# Recognizing the strands and loops of a sugar-binding domain

A surface that mixes charged side chains, nonpolar patches and exposed backbone poses a difficult chemical problem: a binder must replace the water around polar groups with well-placed partners while fitting the shapes between them. Here that surface belongs to a glycosyl hydrolase family 2 sugar-binding domain-containing protein from a Planctomycetaceae bacterium, and the binder is a 94-residue miniprotein. All structures and binding outcomes are computed predictions, with no affinity measurements behind them.

Target sequence: MSDVPLLWEPYDRHWIRLRGPWDITWHDGEGGIESPRRVKLPASWSELFENRSGTARFERRFQRPTNLDADERVVITICEVKCTVMAMLNNETLSPLREPLGDPANVPGKDPLSFDVTDLLRSTNLLSLELSVSEPISSETPCGLWQPVFLEVITLV

Starting binder: MSRLDPRRLKFLYPDEDDPDEDIENLVIAVSRFRQGGHRYRQTDAAYDPAEDVVYLAVKDITDGDPEDGEVYFVRVDLDKLRRGDIEDALELLQ

The two are predicted to dock like this:
Amino acid sequence: MSDVPLLWEPYDRHWIRLRGPWDITWHDGEGGIESPRRVKLPASWSELFENRSGTARFERRFQRPTNLDADERVVITICEVKCTVMAMLNNETLSPLREPLGDPANVPGKDPLSFDVTDLLRSTNLLSLELSVSEPISSETPCGLWQPVFLEVITLV
Amino acid sequence: MSRLDPRRLKFLYPDEDDPDEDIENLVIAVSRFRQGGHRYRQTDAAYDPAEDVVYLAVKDITDGDPEDGEVYFVRVDLDKLRRGDIEDALELLQ
Repeated sequence: MSDVPLLWEPYDRHWIRLRGPWDITWHDGEGGIESPRRVKLPASWSELFENRSGTARFERRFQRPTNLDADERVVITICEVKCTVMAMLNNETLSPLREPLGDPANVPGKDPLSFDVTDLLRSTNLLSLELSVSEPISSETPCGLWQPVFLEVITLV
Repeated sequence: MSRLDPRRLKFLYPDEDDPDEDIENLVIAVSRFRQGGHRYRQTDAAYDPAEDVVYLAVKDITDGDPEDGEVYFVRVDLDKLRRGDIEDALELLQ
């Protein structure tokens, strides 16, 4: 079921949520590598890993949206992650956008980190987000993928 | 949708014990489509496990976002979608 934020959509964007499940692989300089597990996002770091510091890789697949027009870009956007993020699509490292595409007032949350993936899309895609947290976190100040992960289709003017 | 009872639908919120990721991934492919000269975008989706069918709620955005949000329903034949028969998989309902 779509939650309240999908009631309205900005004129220049189509928002698709990548809810899950995601495959998580923990990699921690202290705890080593744990077996992968499947989780649904959004979920905060403390929900998934308690107060552990370290690195986790979140992976999922998604199909390319059909009916993309020539003036549209496909962008992965995550918000308020408050930690180091390395992103890949189809094993290609992604560089974050320096400036928002489309109307900057229409980004889907605070402190967005966005990656234009349009030219890397295949029919089936593997998205990897590797997050690194160096300090203990509390439930009062969440970090990680506790906000929705968006696949945005942005119409350029 | 006279045969559809919304209370038996499983909305697309997979849990840790349910490998429903394939259905959500497939539905992303049809989240936006064109039919009959109209442009549609998905606003919601629900899975009927008894029939192995997804129902999409879509809005007609041909002339921009409709202000009072009229919604149409689309039945998605998952077998056709899995085979890549995307246009034939979508049936716009009354």

At the start, the binder's first helix lies against target I16 and the R60–T66 stretch, while binder R32, on the following strand, reaches target H14, E72 and V153. Each round mutates the current lead, the best binder so far, and is compared with it.

## The binder's loops and second strand

In round 1, the binder receives M1L+F11P+I23V+D44E, at positions with no steady target contact. The predicted outcome for binding is an improvement, and this becomes the current lead. Only E44, on the second strand, gains a contact, with target P5. Glutamate's extra reach may help, but its contribution is not isolated.

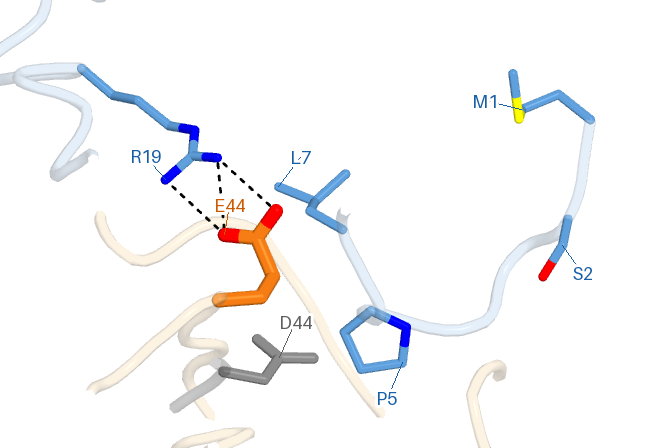
D44E near target P5, L7 and R19, with the old side chain gray, the new one orange and target residues blue. Here and below, any dashes link polar atoms that lie close in one sampled model; only those that persist from model to model count as bonds in the text.

Round 2 tries D22P+R41S+E67I. Binder R41 rests on target H14, while D22 grazes target P21 and E67 grazes target W8, E9 and Y11. In the model, the combination appears to compromise binding severely. No reliable pose emerges. Serine may be too short to cover H14, or proline may disturb the helix.

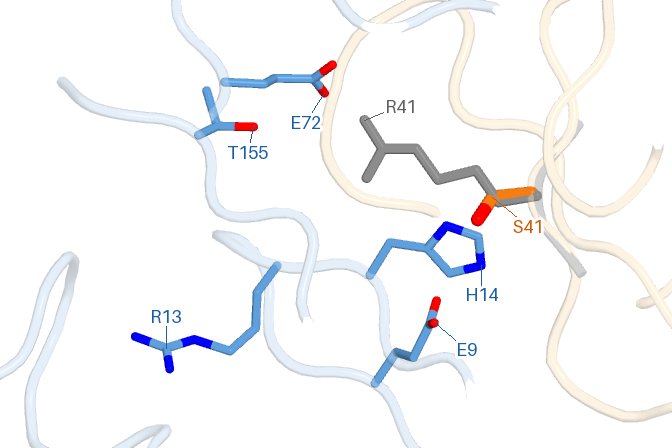
R41S, laid onto the earlier design's pose, near target E9, R13 and H14.

Round 3 introduces P14G+A46L+A50E, where only binder P14 meets the target, lightly, at K40. On this prediction, binding would be stronger, and the lead takes all three mutations. None makes a steady contact, but binder N25 gains a backbone hydrogen bond with target Q63, and binder I28 moves from target I16 to F62. A more flexible loop may let the helix settle differently.

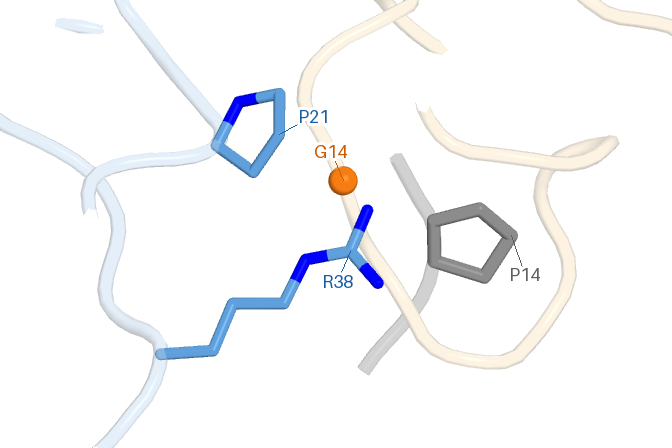
P14G near target P21 and R38, with the old binder laid onto the new pose.

## The helix against target Q63–T66

Round 4 makes I28A+A29S+S31G+E44S. Binder I28 lies against target F62 and P65, S31 touches I16, and E44 now pairs with R19. Binder A29 sits on target Q63 and hydrogen-bonds through its backbone to T66. The predicted outcome is a steep decline. The pose shifts: A28 turns to target H14 and I16, S44 bonds to the P5 backbone instead of pairing with R19, and binder N25 loses contacts along R61–Q63. New salt bridges elsewhere apparently cannot compensate.

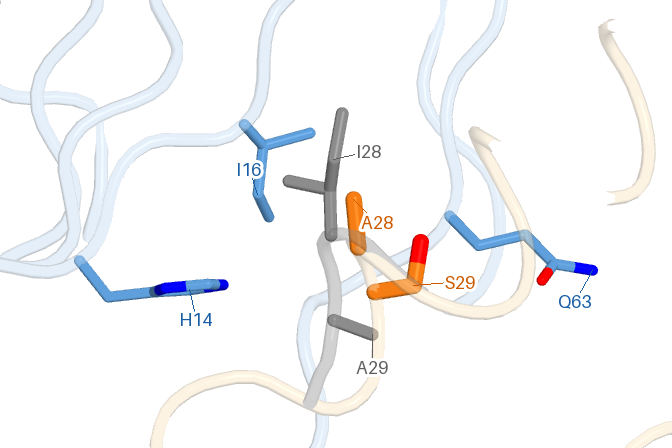
I28A+A29S near target H14, I16 and Q63, with the old binder laid onto the new pose.

Round 5 tests A29S alone, at the alanine facing target Q63 and T66. In the calculation, it appears to weaken binding greatly. Serine keeps the same contacts, so these do not explain the loss. Its hydroxyl may crowd a tight space or shed water without finding a good partner.

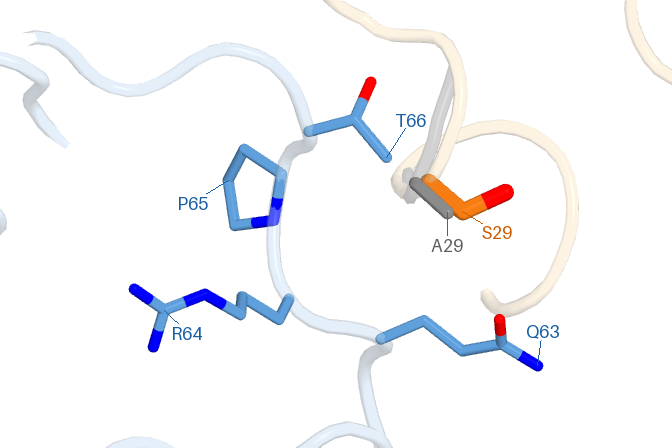
A29S beside target Q63, R64, P65 and T66.

Round 6 combines Y13R+I28V+A29G+R41M. The original residues meet target G20 and K40, F62 and P65, Q63 and T66, and H14, respectively. Binding is predicted to be much weaker, with no dependable pose. Valine and glycine remove nonpolar surface from the helix, and glycine favors helices less than alanine, though the other mutations may contribute.

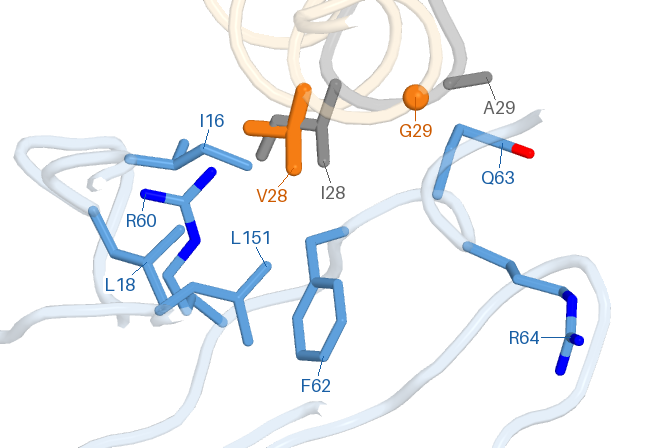
I28V+A29G near target I16, R60, F62 and Q63.

In round 7, the mutations are E24Q+A29I+R32H. Binder E24 touches target G20, and A29 faces Q63 and T66. Binder R32 lies across target H14 and V153, pairs with E72, and bonds through its backbone to T66 and N67. The computed outcome is a large decline, and the complex has no well-defined arrangement. Histidine lacks arginine's reach and dependable charge, while isoleucine may overfill the alanine site.

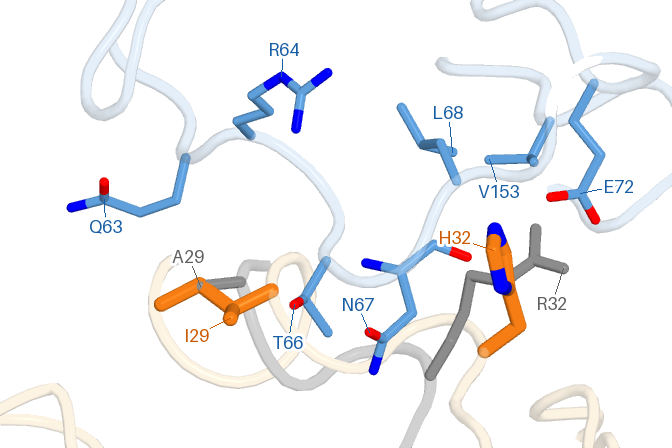
R32H+A29I near target Q63, T66, E72 and V153.

## The loop leading into the helix

Round 8 makes D20P at a binder loop position with no steady target contact. In the model, it appears to impair binding sharply. Proline also makes no steady contact. Binder D15 gains a backbone hydrogen bond to target K40, but binder E44 loses its salt bridge with target R19. Restricting the backbone just before the helix may alter how the binder sits.

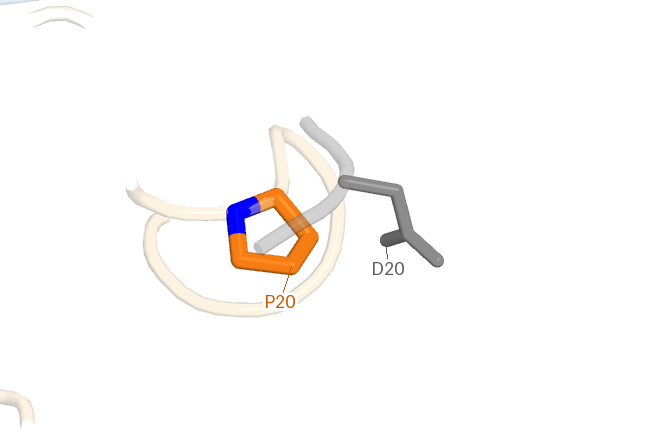
D20P, with no target residue close enough to be drawn.

Round 9 brings P11M+Y13K+E24D+A29Y. Binder P11 brushes target D3 and R19, Y13 meets G20 and K40, E24 meets G20, and A29 meets Q63 and T66. On this prediction, binding would be far weaker. No convincing pose is found. Tyrosine may be too bulky at position 29, and lysine at 13 may repel target K40.

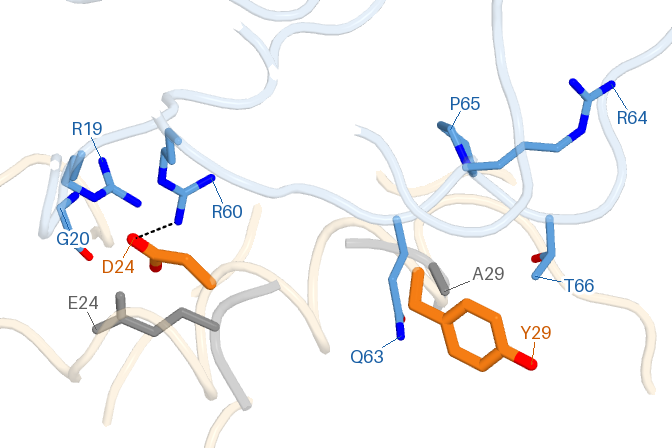
A29Y+E24D near target G20, R60, Q63 and T66.

For round 10, the change is Y13M+E21Y+A29P. Binder Y13 contacts target G20 and K40, E21 contacts P21, and A29 contacts Q63 and T66. The predicted outcome is a major decline, again without a trustworthy pose. Proline lacks an amide hydrogen and could distort the helix where it meets T66, although it is not tested alone.

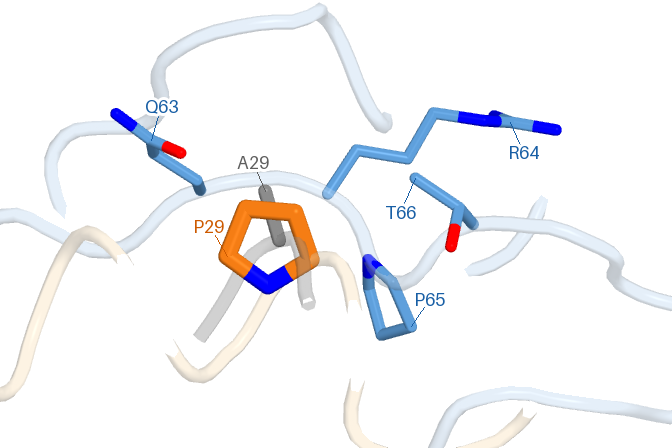
A29P beside target Q63, R64, P65 and T66.

Round 11 tries Y13V by itself, replacing the ring against target G20 and K40. In the calculation, it appears to boost binding, and it joins the current lead. Valine nestles against target R19 and K40, while salt bridges form from binder D15 to target K40 and from binder K59 to target E9. A compact nonpolar group may suit the hydrocarbon stems of R19 and K40 while leaving their charged tips accessible.

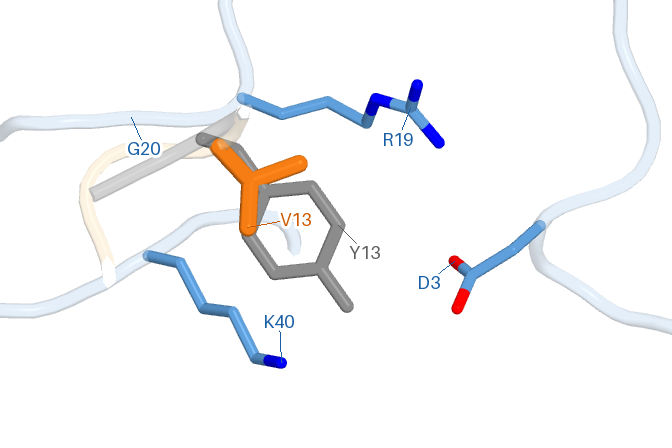
Y13V near target D3, R19, G20 and K40.

## The helix and the strand that follows

Round 12 makes F33Y, at a binder strand residue that only brushes target N67. Binding is predicted to be weaker. Tyrosine's contact remains marginal, and although binder R34 now leans on N67, binder K59 loses its pairing with target E9. The added hydroxyl finds no evident target partner, and the contacts do not show why it affects K59.

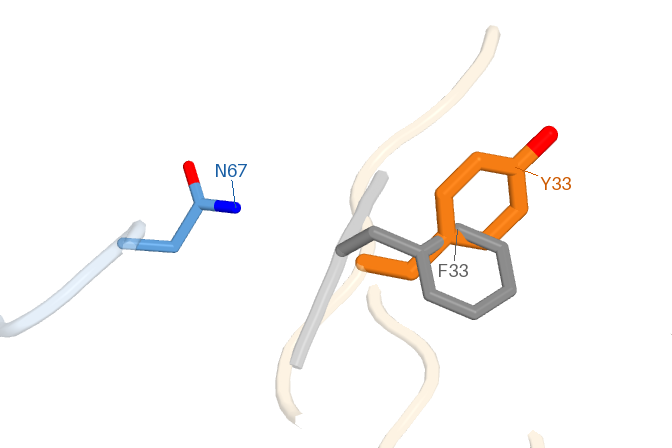
F33Y beside target N67.

Round 13 changes the alanine against target Q63 and T66 with A29T. The computed outcome is a large decline. Threonine still touches Q63 and bonds to T66, but the backbone-to-backbone hydrogen bond disappears, as does the salt bridge between binder D15 and target K40. As with serine, a larger, polar side chain seems poorly suited to this close approach.

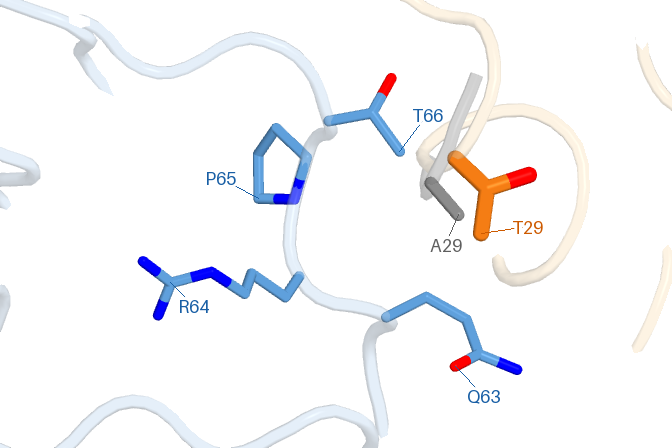
A29T beside target Q63, R64, P65 and T66.

Round 14 introduces N25P+S31H+V71I. Binder N25 hydrogen-bonds to target R60 and the Q63 backbone and lies along R61 and F62; S31 touches I16, and V71 grazes L7. In the model, the set appears to damage binding heavily. The pose shifts, and H31 meets target H14, P65 and V153 and bonds to T66 and E72. However, P25 barely reaches R61–Q63, and binder R32 loses its hydrogen bond to H14. The lost anchoring probably outweighs what histidine adds.

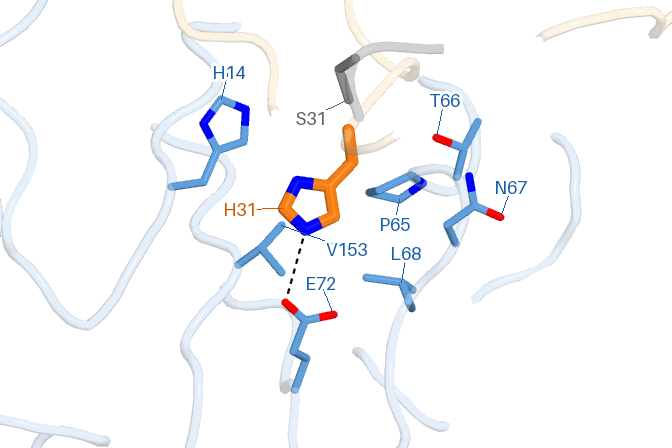
S31H near target H14, P65, T66, E72 and V153.

Round 15 tries V13K+L26N+V30N. Binder V13 rests on target R19 and K40, L26 rests on Q63, and V30 has no steady contact. On this prediction, binding would be much weaker. In a shifted pose, K13 loses contact, N26 only skims Q63, and binder N25 loses its backbone bond to Q63, although binder E24 gains polar partners. Charge repulsion at position 13 and reduced nonpolar packing along the helix are both plausible causes.

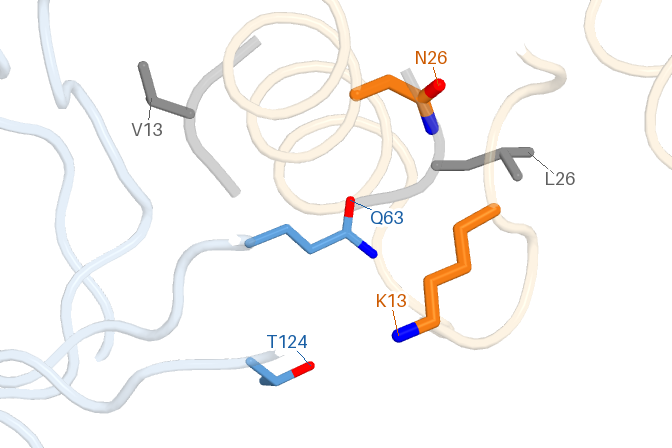
V13K+L26N with target Q63 and T124, the old binder laid onto the new pose.

## What the site asks of a binder

The best design comes from round 11 and carries M1L+F11P+Y13V+P14G+I23V+D44E+A46L+A50E. It is predicted to bind far better than the starting binder, with a confidently modelled interface.

Final binder: LSRLDPRRLKPLVGDEDDPDEDVENLVIAVSRFRQGGHRYRQTEALYDPEEDVVYLAVKDITDGDPEDGEVYFVRVDLDKLRRGDIEDALELLQ

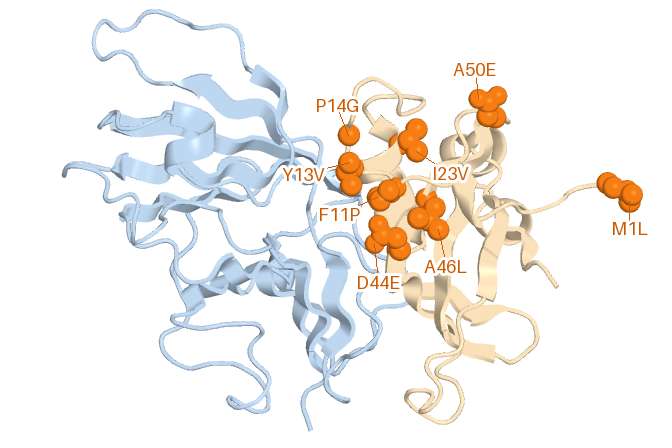
The final complex, with the target pale blue, the binder pale orange and side chains that differ from the start as orange spheres.

The predictions favor a helix held closely along target R60–T66. Binder position 29 suits alanine, whose methyl group meets Q63 while its backbone bonds to T66. Asparagine at 25 supplies hydrogen bonds to R60 and Q63, and leucine at 26 adds packing on Q63. Beyond the helix, the long, positive R32 spans target H14, V153 and E72, and binder R41 also covers H14. Support for positions 25, 26, 32 and 41 rests on contacts and combined mutations only.

Around this core, the predictions favor compact, nonpolar valine at binder position 13 and complementary charges: binder D15 with target K40, E44 with R17 and R19, R34 with D69, and K59 with E9. They argue most directly against serine or threonine at 29, proline at 20 and tyrosine at 33, and more tentatively against any other replacement at 29 or a positive charge at 13. New contacts are not favored when they come at the expense of the helix's close fit.